# Reviewing a minibinder against a Caldilineaceae monooxygenase

The target was an antibiotic biosynthesis monooxygenase from a Caldilineaceae bacterium, and the starting design was a 90-residue minibinder. All structures and binding outcomes here were computed, and none was measured.

Target sequence: MAYFATFQGTAAEEHIDTVHEAVRILEQESQGQPGLIRYEFYQSAENPAIFLLFTIWESAADLRAHVASDAHERHVASLPQGAWAIPPVKTDWLRLD

Starting design: SESPAERKLRRSRETKEDVVEILKSMGVTKADEIPPEFETPDYDIRARKYGDRYLVTVFVNDPDDPEDGLFFYPPFFPDNVDNAEPAYSP

The two are predicted to dock like this:
Amino acid sequence: MAYFATFQGTAAEEHIDTVHEAVRILEQESQGQPGLIRYEFYQSAENPAIFLLFTIWESAADLRAHVASDAHERHVASLPQGAWAIPPVKTDWLRLD
Amino acid sequence: SESPAERKLRRSRETKEDVVEILKSMGVTKADEIPPEFETPDYDIRARKYGDRYLVTVFVNDPDDPEDGLFFYPPFFPDNVDNAEPAYSP
């Protein structure tokens, strides 16, 4: 059964553009990760500081492997200190059938 | 009454404090002394250099309350692990 996870965070106001570019690159570099079904970033139309990542994986273990991947580590390492005013928070979802 | 974001901040600080104490117990006080990968009962820990910074990634081994990764930046080499700050990512 596919694993659905979202991450939502609020960039610090002075880092909105930096976070935007960093997550754009992360989305590009995450393509092809084992078990990845969907990996898409969104920016809130009402508050440009708010970013949402929507992911679907074949399993939760695939998400854990992605967090340990070079692409994800490079992303974290690219961010300035204090990039997130409110840290990204993961929510797990069940598909409604 | 703690929000999910407040919980993340609290857990990141608590985990950082635990990991720093573990490193000190191993005789590690500088960023370039951190083993590239090691495990404890509670944590899987990885350290990797990116430019002038070390990224310490911590995976919490708690089946009741797991985290998929916590990220800490020790100050630049050769600097003290006490100066590490939590980093956050999706």

The binder's second and third strands lay against a helical stretch of the target. Binder Arg46 and Arg48 formed salt bridges with target Glu73, and Arg48 also paired with Asp70. Nearby, binder Tyr50 and Leu55 packed around Glu73, while Phe59 rested on target Val67 and Ala68. The binder's first helix met target Pro87 and Val89, and its tail reached His72 and Trp84. All mutations below were in the binder.

## The tail and the central sheet

The P90K variant showed reduced predicted binding to the target. Binder Pro90 had packed against target Phe7, Phe41 and Pro88, with a backbone hydrogen bond to His72. Lysine only grazed this area, and binder Ser89 also lost its hydrogen bond to His72. A flexible, charged side chain probably suited the largely aromatic surroundings less well than a compact ring. The starting design remained the current lead.

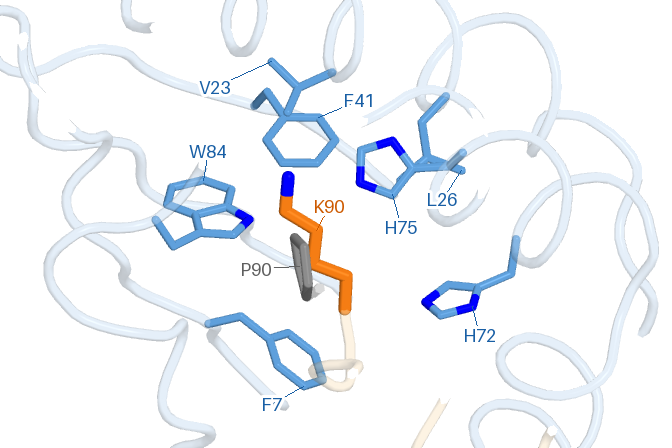
P90K near target Phe7, Phe41 and His72, with the old side chain in gray, the new one in orange and target residues in blue. These views use one predicted model apiece and draw its polar contacts as dashes; the description keeps to bonds found in a majority of the models.

For L55K+Y73A, predicted binding worsened greatly, and the pair was dropped. Binder Leu55 had packed against target Glu73 and Val76, whereas binder Tyr73 had no steady target contact. The variant could not be placed reliably. Charge at a packed position may have been responsible, but removing the tyrosine could also have disturbed the binder's fold.

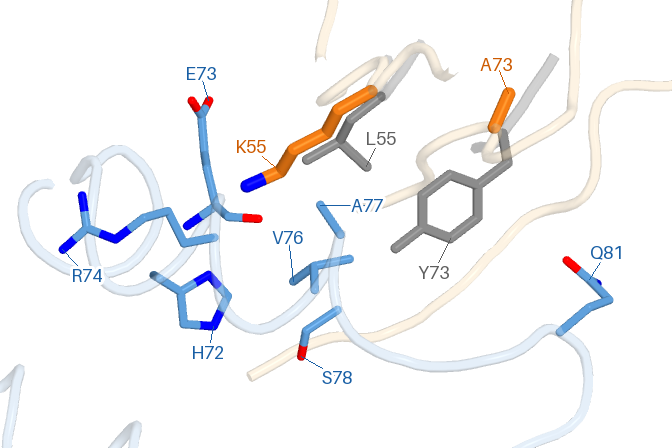
L55K+Y73A laid onto the earlier design's pose, near target Glu73, Val76 and Ala77.

The complex bearing F59M was predicted to be tighter, and it became the current lead. Methionine kept phenylalanine's contacts with target Val67 and Ala68 and added Arg64, which also gained hydrogen bonds to binder Asn61 and the Val60 backbone. The more flexible side chain may have let this end of the strand settle against Arg64.

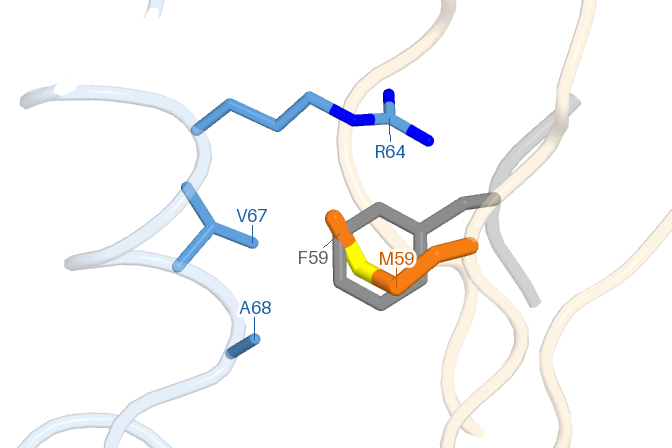
F59M beside target Arg64, Val67 and Ala68.

## The margins of the interface

The T15V+L70V variant showed improved predicted binding and was carried forward. Neither position touched the target steadily before or after. Elsewhere, binder Glu85 gained packing with target Gln81, while binder Leu55 lost its contact with Glu73 and Tyr88 its backbone hydrogen bond to Trp84. These changes did not clearly explain the gain.

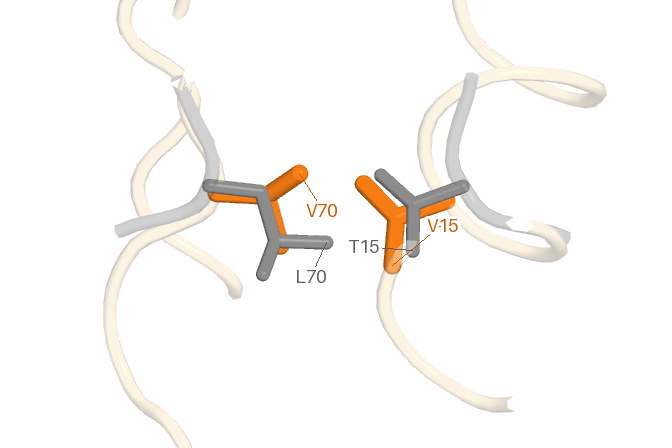
L70V+T15V, with no target residue close enough to be drawn.

With A5P+E85R, predicted binding held about level, and the current lead stayed. Proline packed against target Ile86 and Val89, which alanine had only brushed, while arginine largely gave up glutamate's contact with Gln81. The effects may have cancelled, or both may have been small.

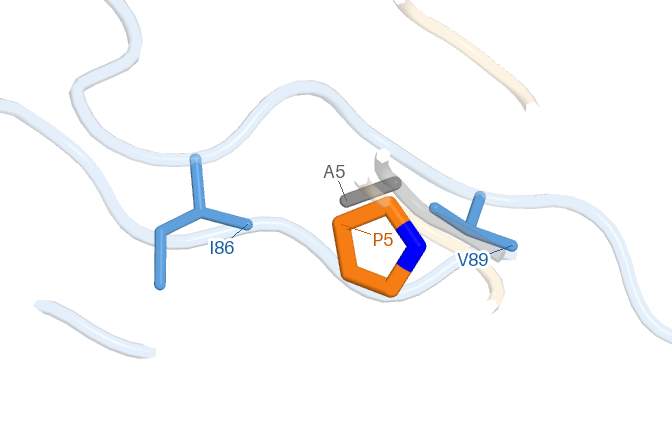
A5P beside target Ile86 and Val89.

## The strands facing the target helices

The complex bearing the reversion M59F was predicted to be far looser, so methionine was kept. Phenylalanine packed only against target Ala68, losing Arg64 and Val67, and the hydrogen bonds from binder Val60 and Asn61 to Arg64 disappeared. Contacts regained elsewhere did not compensate, which again suggested that engaging Arg64 mattered.

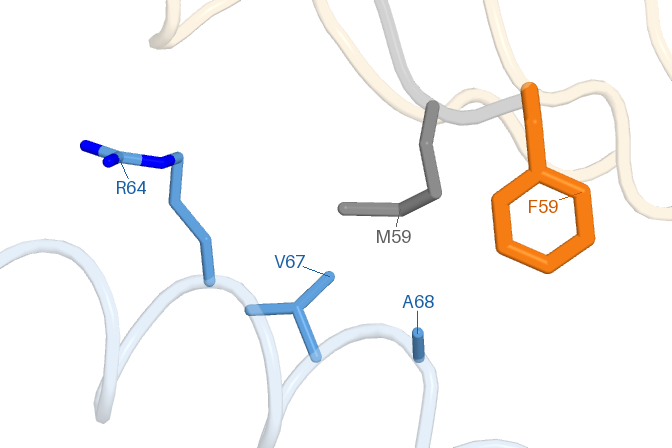
M59F beside target Arg64, Val67 and Ala68.

The R48I+L55K variant showed sharply reduced predicted binding and was discarded. Binder Arg48 had bridged to target Asp70 and Glu73, and Leu55 had packed against Val76; now no dependable pose emerged. Isoleucine could not form salt bridges, and lysine put charge beside a nonpolar residue, so either could have contributed.

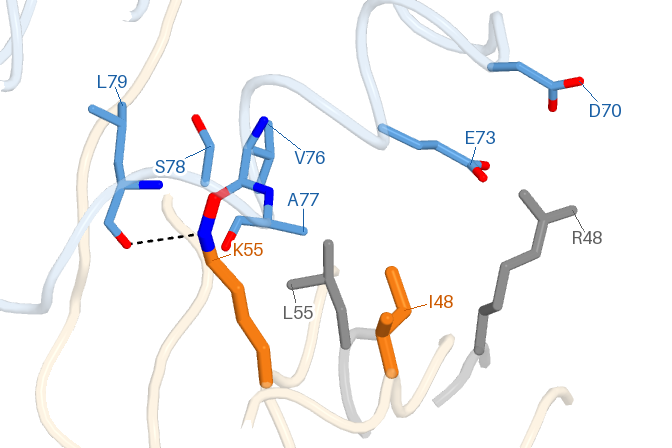
L55K+R48I near target Asp70, Glu73 and Val76.

For K8L+M59F+P75M, predicted binding improved, and this variant became the current lead. The pose shifted. Binder Leu8 packed against target Pro87 and Val89, where lysine had met Pro87 and Pro88, and position 75 still had no steady contact. Phe59 gave up Ala68 but this time held Arg64 and Val67, and binder Asp44 gained a salt bridge to Arg64. No mutation could be credited alone, but phenylalanine's fit apparently depended on its surroundings.

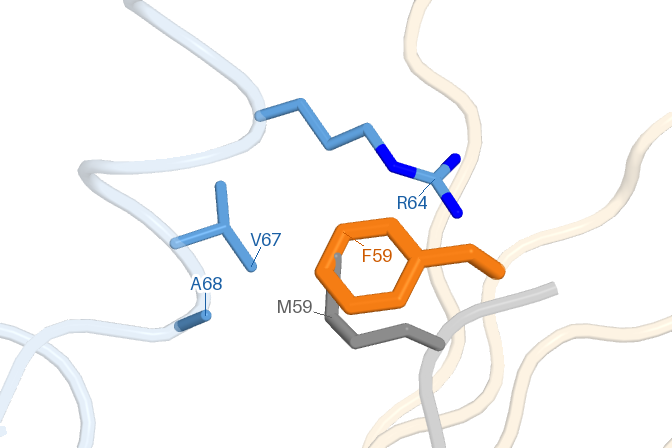
M59F, from K8L+M59F+P75M, beside target Arg64, Val67 and Ala68.

The complex bearing L8N+Y50F+F59Y was expected to be much looser and was not kept. Polar Asn8 only skimmed target Pro88 and Val89, while Phe50 preserved tyrosine's packing with Glu73, Arg74 and Ala77. Tyr59 traded Arg64 for Ala68, and binder Val70, which in the current lead touched Ala60 and Arg64, lost both. The contacts pointed more toward positions 8 and 59 than toward 50.

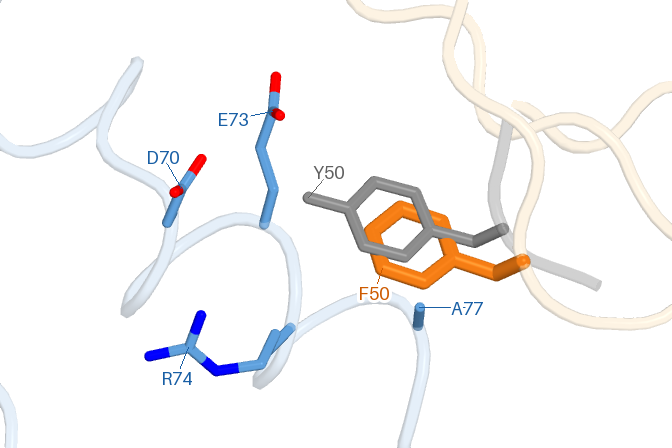
Y50F beside target Asp70, Glu73, Arg74 and Ala77.

The F59S variant showed reduced predicted binding, so Phe59 stayed. Serine lost target Val67 and scarcely reached Arg64, probably because it was too small and polar to cover this surface. Binder Leu8 also lost Val89, and Arg46 lost Ala68.

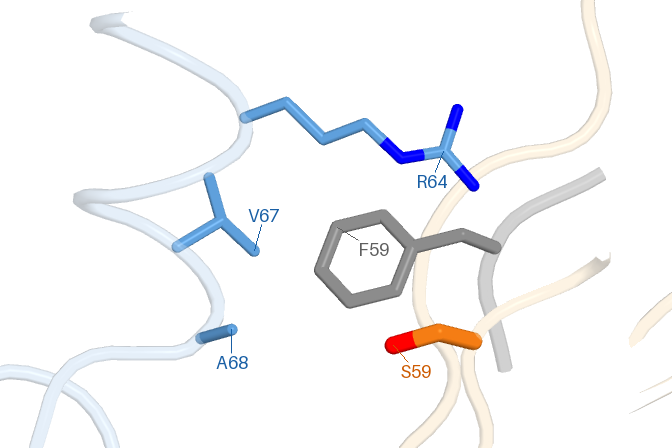
F59S beside target Arg64, Val67 and Ala68.

With Y50H+A87I, predicted binding worsened, and the current lead was unchanged. Histidine kept target Glu73 and Ala77 but lost Arg74. Isoleucine packed against Val76, which alanine had barely reached, while binder Phe76 lost its own contact there. The larger residue may have displaced an existing contact, though the mutations were not tested separately.

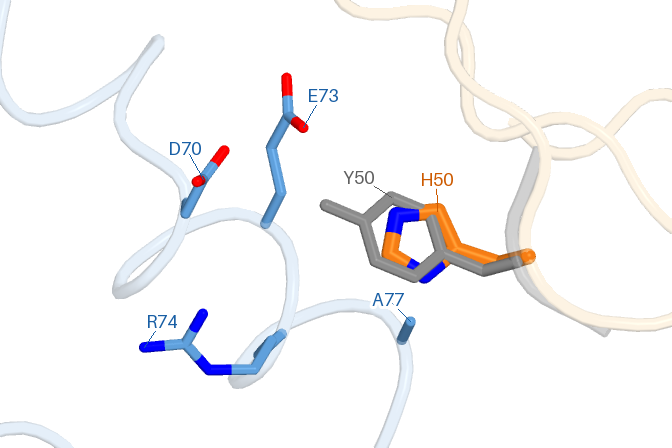
Y50H beside target Asp70, Glu73, Arg74 and Ala77.

## The first helix, the loop and the charged contacts

The complex bearing A5Y+L9W+V70L was predicted to be far looser and was set aside. Tyr5 gained packing with target Ile86, and Trp9 kept leucine's contact with Pro87, but the pose moved. Leu70 met target Phe7 instead of Ala60, Leu63 and Arg64. The salt bridge from binder Asp44 to Arg64 broke, and Leu8 lost Val89. The combined bulk may have pushed the binder out of position.

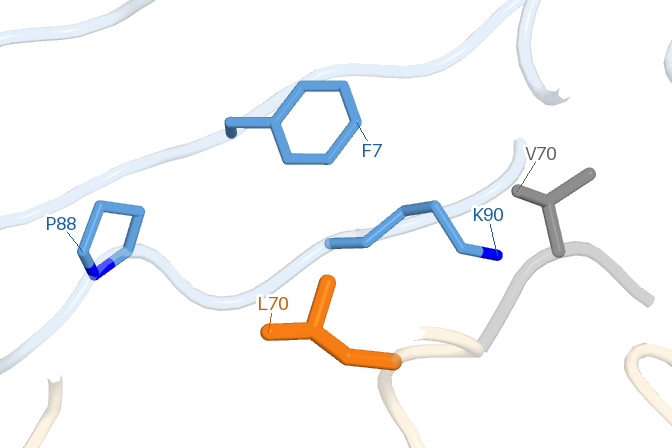
V70L near target Phe7, Pro88 and Lys90, with the old binder laid onto the new pose.

The R48A variant showed greatly reduced predicted binding, and arginine was retained. Alanine could not replace the salt bridges to target Asp70 and Glu73, and the binder had no reliable placement. This single mutation suggested that the charge pairing anchored the interface, and that losing Arg48 could have been enough to explain the R48I+L55K result.

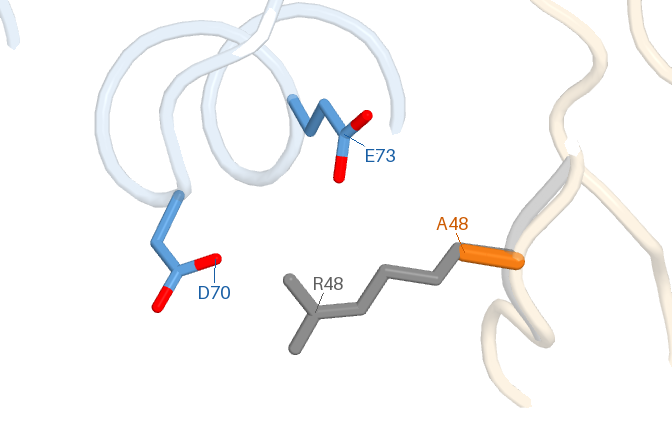
R48A laid onto the earlier design's pose, beside target Asp70 and Glu73.

For L8Y+D44S, predicted binding worsened, and neither mutation was kept. Tyrosine held target Pro87 but lost Val89. Serine offered Arg64 a hydrogen bond in place of aspartate's salt bridge and packing. Either change could plausibly have weakened the complex.

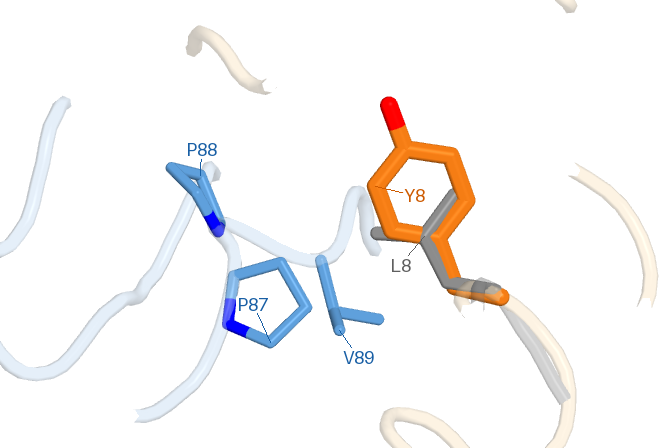
L8Y beside target Pro87, Pro88 and Val89.

## The fourth strand and its neighbours

The complex bearing F72M+A87E was predicted to be looser and was not adopted. Binder Phe72 had packed against target Phe7, Val67 and His72, whereas methionine kept only Val67. Glu87 gained packing with Val76, but binder Asp44 lost its salt bridge to Arg64. The aromatic ring probably suited its aromatic neighbours better, although the glutamate may also have contributed.

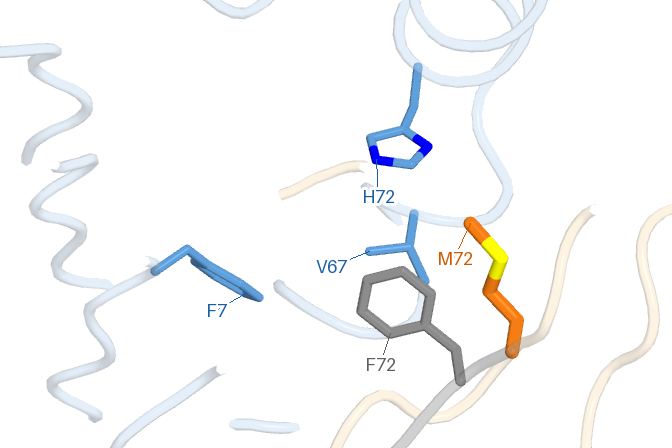
F72M beside target Phe7, Val67 and His72.

The Y50L+F71H variant showed essentially unchanged predicted binding, so the current lead stayed. Leucine kept target Glu73 and Ala77 but lost Arg74, and position 71 went from brushing Lys90 to having no steady contact. The Arg74 contact therefore seemed dispensable, and its loss was unlikely to explain the Y50H+A87I result alone.

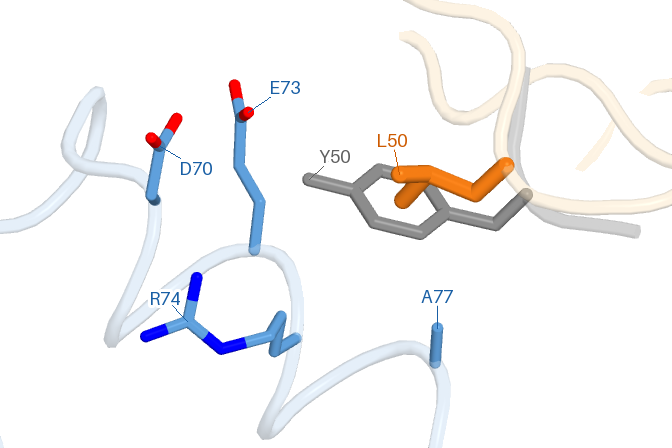
Y50L beside target Asp70, Glu73, Arg74 and Ala77.

## The resulting design

The best design overall came from the K8L+M59F+P75M variant. It differed from the start by K8L+T15V+L70V+P75M, with position 59 back at phenylalanine. Its predicted binding was far better than the starting design's, and its interface was modelled with confidence.

Final design: SESPAERLLRRSREVKEDVVEILKSMGVTKADEIPPEFETPDYDIRARKYGDRYLVTVFVNDPDDPEDGVFFYPMFFPDNVDNAEPAYSP

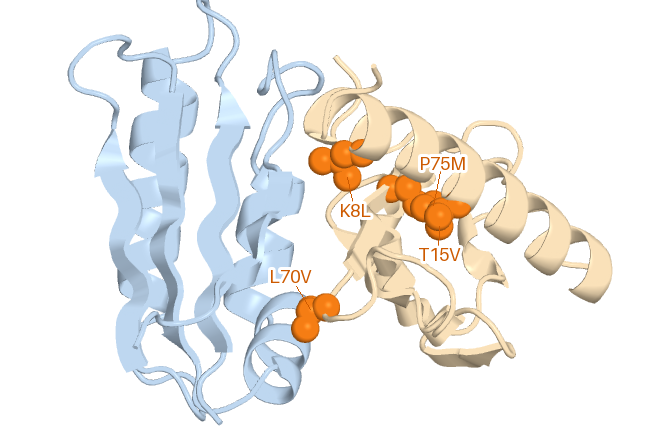
The whole final complex, with the target in pale blue, the binder in pale orange and side chains that differ from the start as orange spheres.

## What the target wants from a binder

The predictions most clearly favored arginine at binder position 48, facing target Asp70 and Glu73, with Arg46 also pairing with Glu73. They also favored engaging target Arg64, through an acidic residue at 44 and a sizeable hydrophobic side chain at 59 that covered Val67 as well. Methionine or phenylalanine could serve at 59, depending on the pose.

Evidence from combined mutations more tentatively favored Leu8 against target Pro87 and Val89, Leu55 against Glu73 and Val76, a compact Val70 near Ala60, Leu63 and Arg64, and an aromatic Phe72 against Phe7 and His72. Position 50 appeared to accept either tyrosine or leucine over Glu73 and Ala77.

The predictions argued against removing Arg48, shrinking position 59 to serine, or replacing Pro90 with lysine in the starting pose. Lysine at 55, larger residues at 87, and added bulk at 5, 9 and 70 together also accompanied weaker predicted binding, although none was tested alone.